Scientist: The target is a bacterial hotdog fold thioesterase: MVQTIGIEYTAIGDDYLTAIMPVDRRTKQPAGLLHGGASVALAETLGSVASYLCVDAQQYDCVGLEINASHLRAVREGTVRGTARPIKLGKRMHVWEIKISDDRQRLVCVSRLTVAVVPKNNHNT

The starting binder is: MSETMKQLIAIAERIEGEEEMKEAKKEAEKIRDGISEAEKARIRKEMDAYINGLTFRERFNVRYVVETAAQ

Colleague: All structures and binding outcomes here come from computation rather than measurement.

Scientist: Is the binder variant with Arg57Pro and Asn61Tyr predicted to bind worse than the starting design?

Colleague: No, far better, and it becomes the parent. In helix 4, Pro57 rests against target Gly13, giving up arginine's salt bridge to Asp14 and hydrogen bond to the Ile12 backbone. Tyr61 packs against target Ile12, which asparagine only grazed. Binder Asp48 also gains a hydrogen bond to target Tyr52 and a salt bridge to Lys120. Covering hydrophobic Ile12 may help, but neither replacement is tested alone.

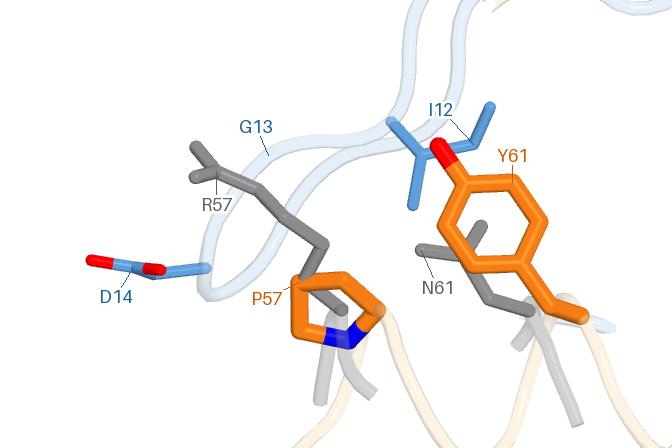
Arg57Pro and Asn61Tyr beside target Ile12, Gly13 and Asp14, with old side chains gray, new ones orange and target residues blue. These views use one predicted model apiece and draw its polar contacts as dashes; the discussion ignores those that don't recur across predictions.

Scientist: Would Ala49Arg with Tyr61Leu be worth keeping?

Colleague: No, predicted binding declines sharply. Arg49 in helix 3 touches target Gln58 just as alanine did, but Leu61 loses hold of target Ile12, and binder Asp48 loses its hydrogen bond. Leucine may lack the ring's reach.

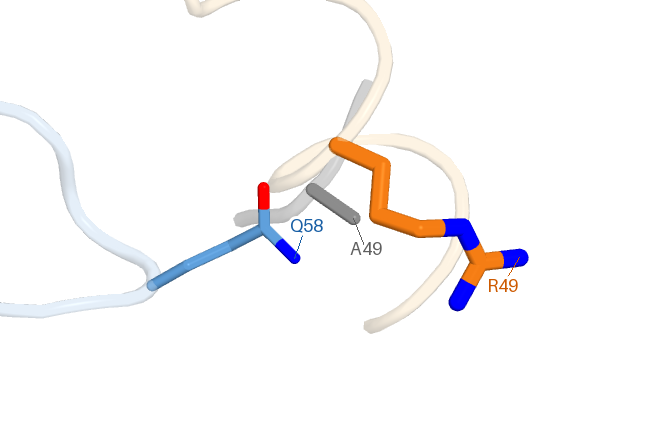
Ala49Arg beside target Gln58.

Scientist: Is binding lost with Asn52Thr and Phe56Glu?

Colleague: Yes, it is predicted to fall steeply, with no reliable bound arrangement. In the parent, binder loop residue Asn52 touches target Asp56, while Phe56 in helix 4 nestles among target Ile12, Leu17, Ala50, Leu53 and Cys54. Glutamate would bring charge into that greasy pocket, beside target Asp14 and Asp15, which is probably unfavorable.

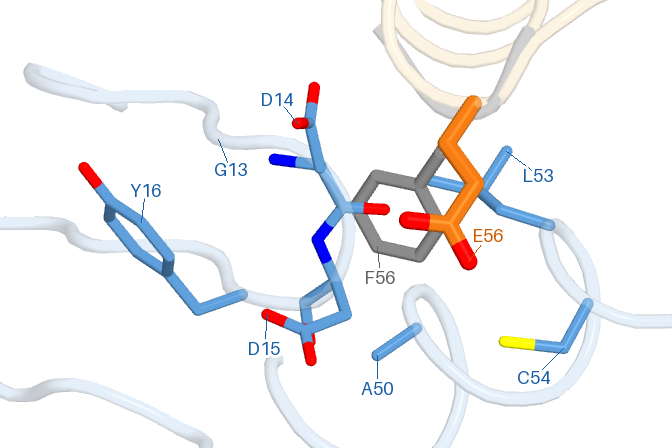
Phe56Glu laid onto the parent's pose, near target Asp14, Asp15, Leu53 and Cys54.

Scientist: What is the predicted consequence of Ile51Leu with Phe56Tyr?

Colleague: Decline. It is large, and the binder's placement becomes uncertain. The parent's Ile51, in helix 3, lies against target Tyr52. Both changes look conservative, but the Phe56 pocket may have no room or partner for a hydroxyl.

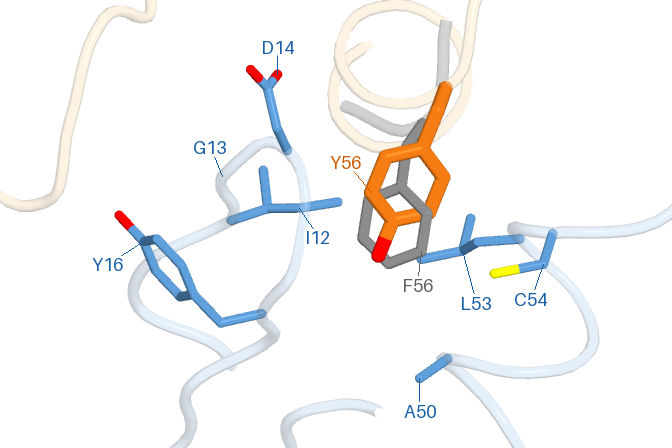
Phe56Tyr among target Ile12, Ala50, Leu53 and Cys54.

Scientist: Are Phe60Trp and Arg63Lys expected to increase affinity?

Colleague: No, a large decrease is expected, without a dependable pose. Both sit in helix 4, where the parent's Phe60 fits among target Tyr9, Ile12, Leu17 and Leu53, and Arg63 lies on target Val49 and Tyr52. Tryptophan may crowd the first site, though lysine could contribute.

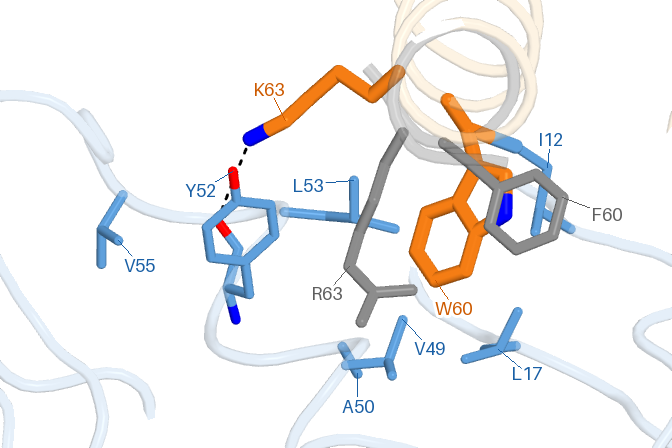
Phe60Trp and Arg63Lys near target Ile12, Leu17, Val49, Tyr52 and Leu53.

Scientist: Do Tyr61Ile and Arg63Ile undermine what the parent does well?

Colleague: Yes, severely, in the prediction. Ile61 fails to hold target Ile12, as leucine did, and Ile63 trades target Val49 for Leu53 while keeping Tyr52. The binder shifts, gaining contacts elsewhere, but its Asp48 loses both polar links. Hydrophobicity alone seems insufficient.

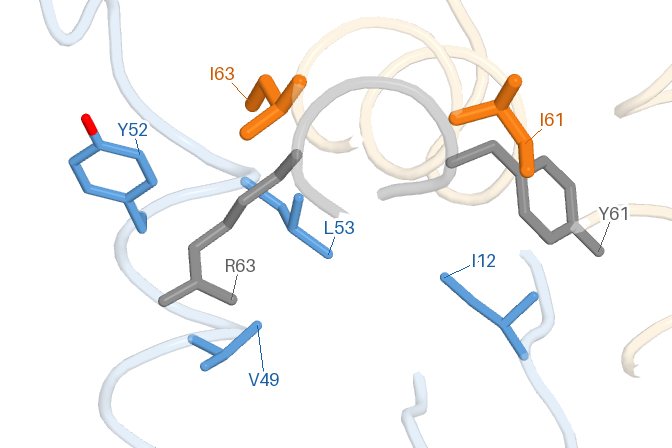
Tyr61Ile and Arg63Ile near target Ile12, Val49, Tyr52 and Leu53.

Scientist: Is the Glu18Tyr and Phe60Ile variant worse than the parent?

Colleague: Yes, predicted binding is far worse, and no convincing complex emerges. The parent's Glu18, in helix 2, touches target Thr10. Branched isoleucine may fill Phe60's hydrophobic site poorly, but the two effects cannot be separated.

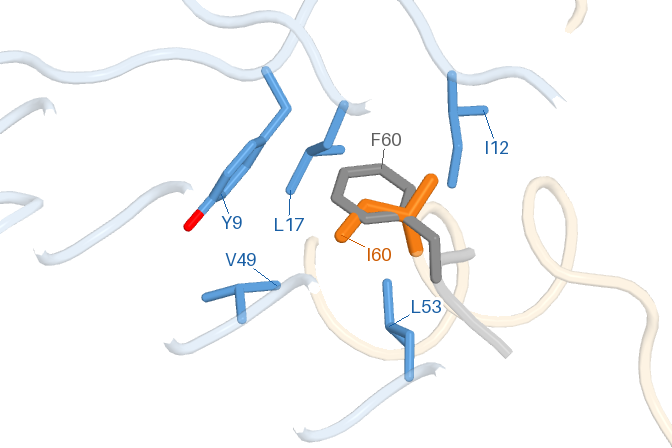
Phe60Ile among target Tyr9, Ile12, Leu17 and Leu53.

Scientist: Would Asp48Met, Phe56Trp and Tyr61Phe be worth adopting?

Colleague: No, modelled binding drops heavily and the pose is unresolved. Methionine cannot reproduce the links from helix 3 to target Tyr52 and Lys120, and tryptophan may overfill the Phe56 pocket. That leaves us unable to judge whether Tyr61 needs its hydroxyl beside target Ile12.

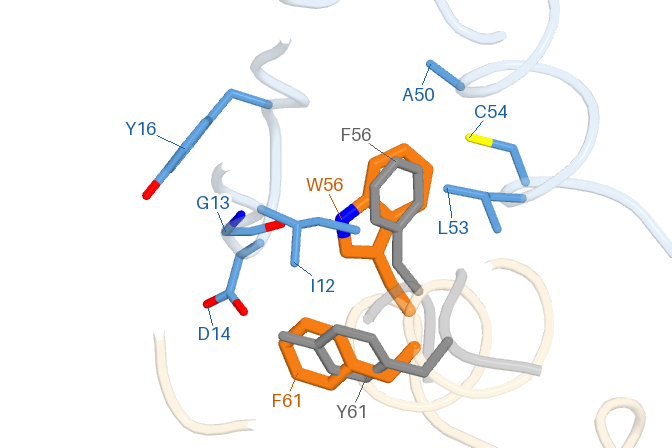
Phe56Trp and Tyr61Phe near target Ile12, Ala50, Leu53 and Cys54.

Scientist: Is binding lost with Asp48Tyr and Phe56Leu?

Colleague: Yes, a major loss is predicted, with no trustworthy placement. Tyrosine removes the charge that pairs with target Lys120. Leucine remains hydrophobic but may fit the pocket less snugly than a flat ring.

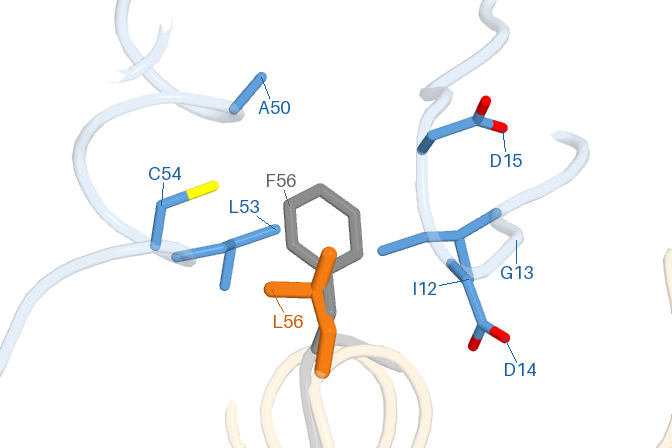
Phe56Leu among target Ile12, Ala50, Leu53 and Cys54.

Scientist: What verdict describes the prediction for Ile9Val with Arg63Trp?

Colleague: Improvement. This becomes the parent. Binder position 9, in helix 1, has no lasting target contact either way. Trp63 keeps arginine's contacts with target Val49 and Tyr52 and adds Tyr9 and Leu53. A broad ring plausibly suits this aromatic and aliphatic patch, although valine's share is unknown.

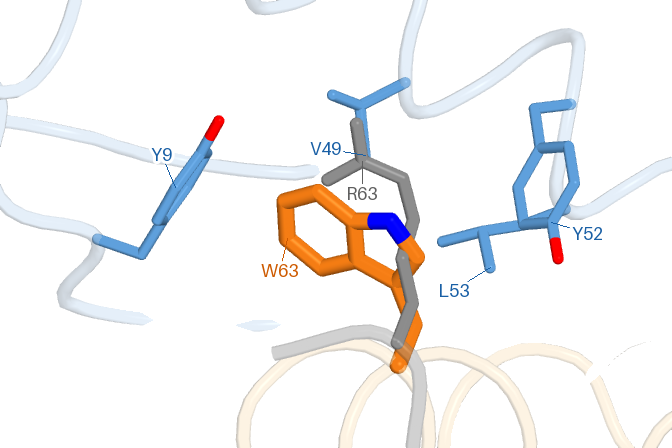
Arg63Trp against target Tyr9, Val49, Tyr52 and Leu53.

Scientist: Should Met47Leu with Arg59Tyr raise affinity?

Colleague: No, a large decrease is expected, and the binder finds no clear position. The parent's Met47, in helix 3, only brushes target Tyr52, whereas Arg59 in helix 4 hydrogen bonds to the backbone of target Leu53 and Val55. Tyrosine probably cannot replace arginine's multiple donors there.

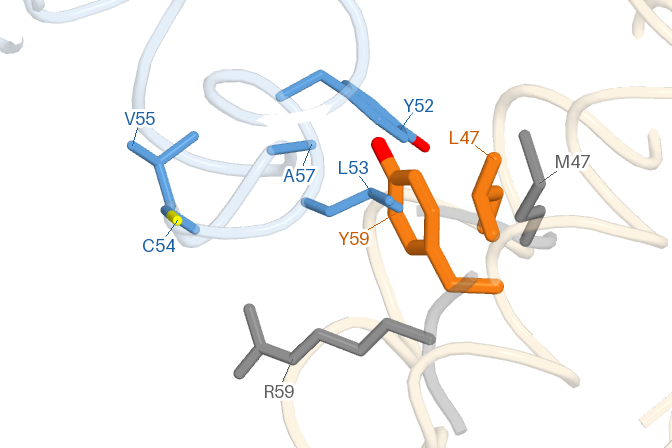
Arg59Tyr and Met47Leu laid onto the parent's pose, near target Tyr52, Leu53 and Val55.

Scientist: Do Lys26Ala, Arg42Gln and Ile51Leu undermine the parent?

Colleague: Yes, predicted binding is weaker. Binder positions 26 and 42, in helices 2 and 3, make no steady target contact before or after, and Leu51 still meets target Tyr52. The contacts don't explain the decline. The pose survives with Leu51, though, hinting that Phe56Tyr was the greater problem in their earlier pairing.

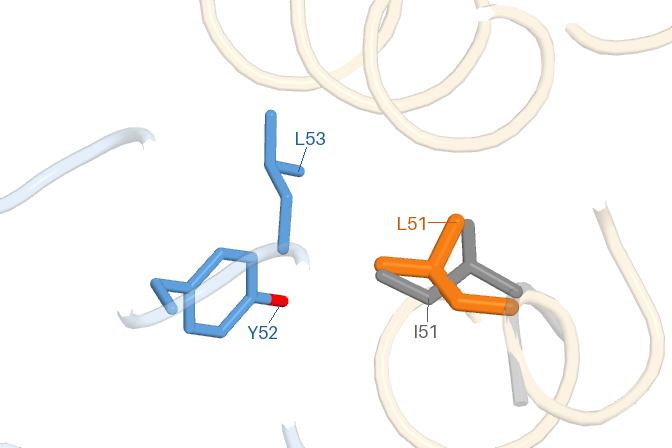
Ile51Leu beside target Tyr52 and Leu53.

Scientist: Is the Asn52His and Phe56His variant worse?

Colleague: Yes, it is predicted to be. His52 still touches target Asp56 but loses the hydrogen bond asparagine makes in this parent. His56 hydrogen bonds to the target Asp14 backbone, giving up the packing against Ile12, Ala50, Leu53 and Cys54. That polar link seems poor compensation.

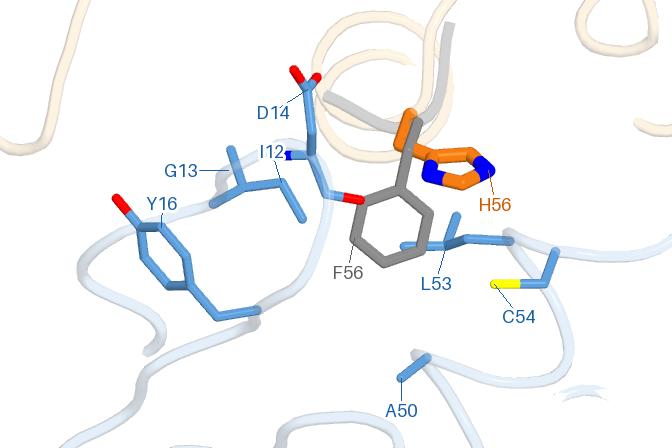
Phe56His near target Ile12, Asp14, Ala50, Leu53 and Cys54.

Scientist: Would Glu18Thr with Phe56Ala be worth keeping?

Colleague: No, computed binding falls sharply, leaving no credible pose. Threonine shortens the side chain that meets target Thr10, and alanine would leave the Phe56 pocket largely empty, probably the greater cost.

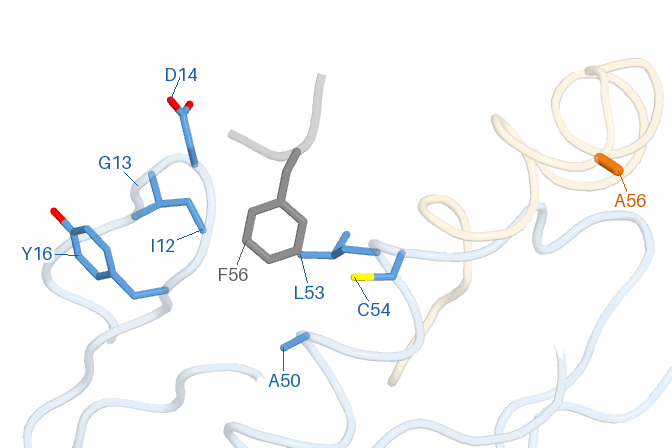
Phe56Ala laid onto the parent's pose, near target Ile12, Ala50, Leu53 and Cys54.

Scientist: Is binding lost with Glu13Lys, Lys26Ala and Pro57Lys?

Colleague: No, a gain is predicted, making this the parent. Binder positions 13, in helix 1, and 26 make no steady target contact. Lys57 keeps proline's contact with target Ile12 but drops Gly13 and Asp14, while binder Phe56 regains target Tyr16. Added positive charge might suit the nearby target aspartates, but no new salt bridge appears, so the cause is unclear.

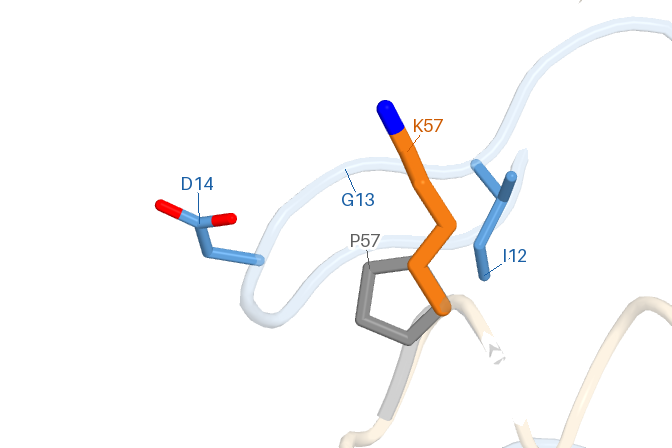
Pro57Lys near target Ile12, Gly13 and Asp14.

Scientist: What is predicted for Glu18Ser with Phe56His?

Colleague: Decline. This one is large. Ser18 loses target Thr10, and His56 merely skims the pocket that phenylalanine filled. Both histidine variants suggest that a smaller, polar ring is a poor substitute.

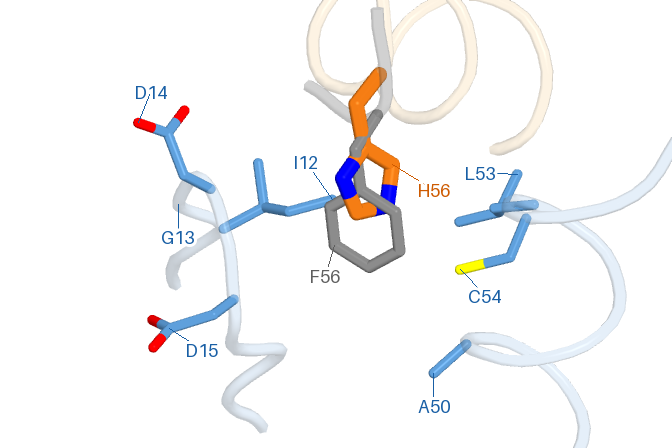
Phe56His near target Ile12, Asp14, Leu53 and Cys54.

Scientist: Are Asn52Lys, Lys57Val and Gln71His expected to increase affinity?

Colleague: No, essentially no change is expected, so the parent stays. Lys52 swaps a hydrogen bond to target Asp56 for a salt bridge and hydrogen bonds to Gln58. Val57 touches target Gly13 as well as Ile12. At the binder's tail, His71 loses target Gln3, and binder Phe56 loses target Asp15 and Tyr16. Gains and losses may cancel.

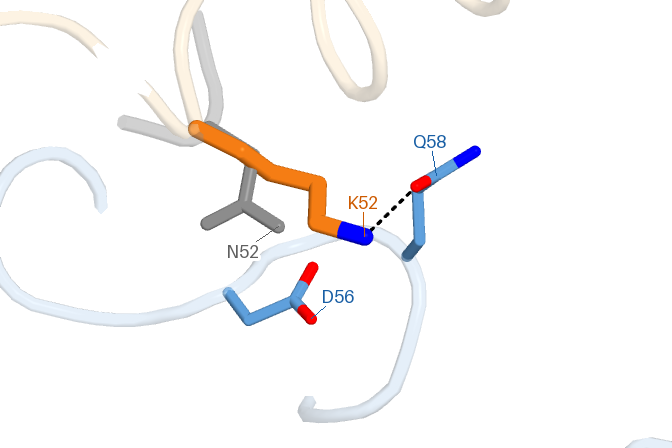
Asn52Lys beside target Asp56 and Gln58.

Scientist: Do Glu18Lys, Met47Ala and Asp48Gln undermine the parent?

Colleague: Yes, modelled binding weakens. Lys18 only grazes target Thr10, and Ala47 loses a faint contact with target Tyr52. Neutral Gln48 keeps target Ala57 but loses the Tyr52 hydrogen bond and Lys120 salt bridge, a plausible main cost.

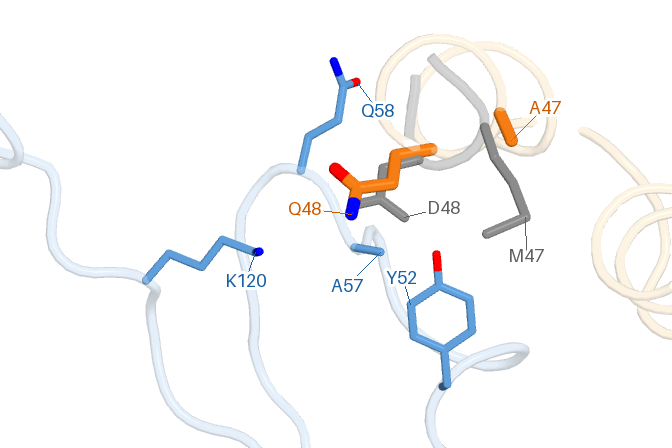
Asp48Gln and Met47Ala near target Tyr52, Ala57 and Lys120.

Scientist: Which design is best overall?

Colleague: The one carrying Ile9Val, Glu13Lys, Lys26Ala, Arg57Lys (by way of proline), Asn61Tyr and Arg63Trp, predicted to bind far better than the start: MSETMKQLVAIAKRIEGEEEMKEAKAEAEKIRDGISEAEKARIRKEMDAYINGLTFKERFYVWYVVETAAQ

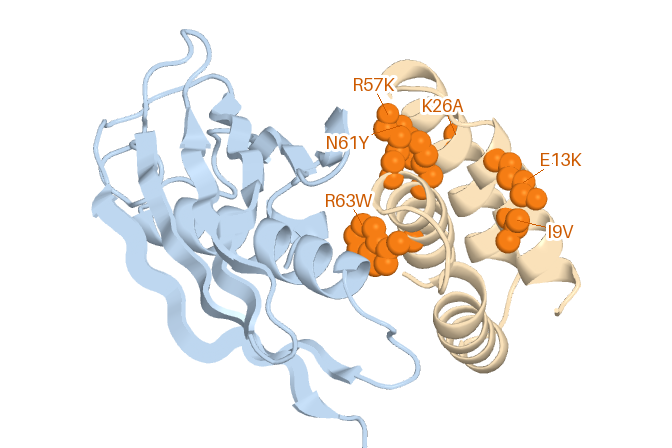
The final complex, with the target pale blue, the binder pale orange and side chains that differ from the start as orange spheres.

Scientist: What does this target want from a binder?

Colleague: The predictions favor aromatic side chains along binder helix 4: Phe56 in the pocket by target Ala50, Leu53 and Cys54, Phe60 among target Tyr9, Ile12 and Leu17, Tyr61 on target Ile12, and Trp63 across target Val49 and Tyr52. Around these, they favor binder Arg59 bonding to the target backbone, acidic Asp48 facing target Tyr52 and Lys120, and a polar partner for target Asp56 at binder position 52. Binder position 57 appears tolerant.

They argue against replacing either phenylalanine, putting aliphatic residues at 61, or removing the charge at 48 or 59. Every variant combines replacements, so these individual preferences remain inferences.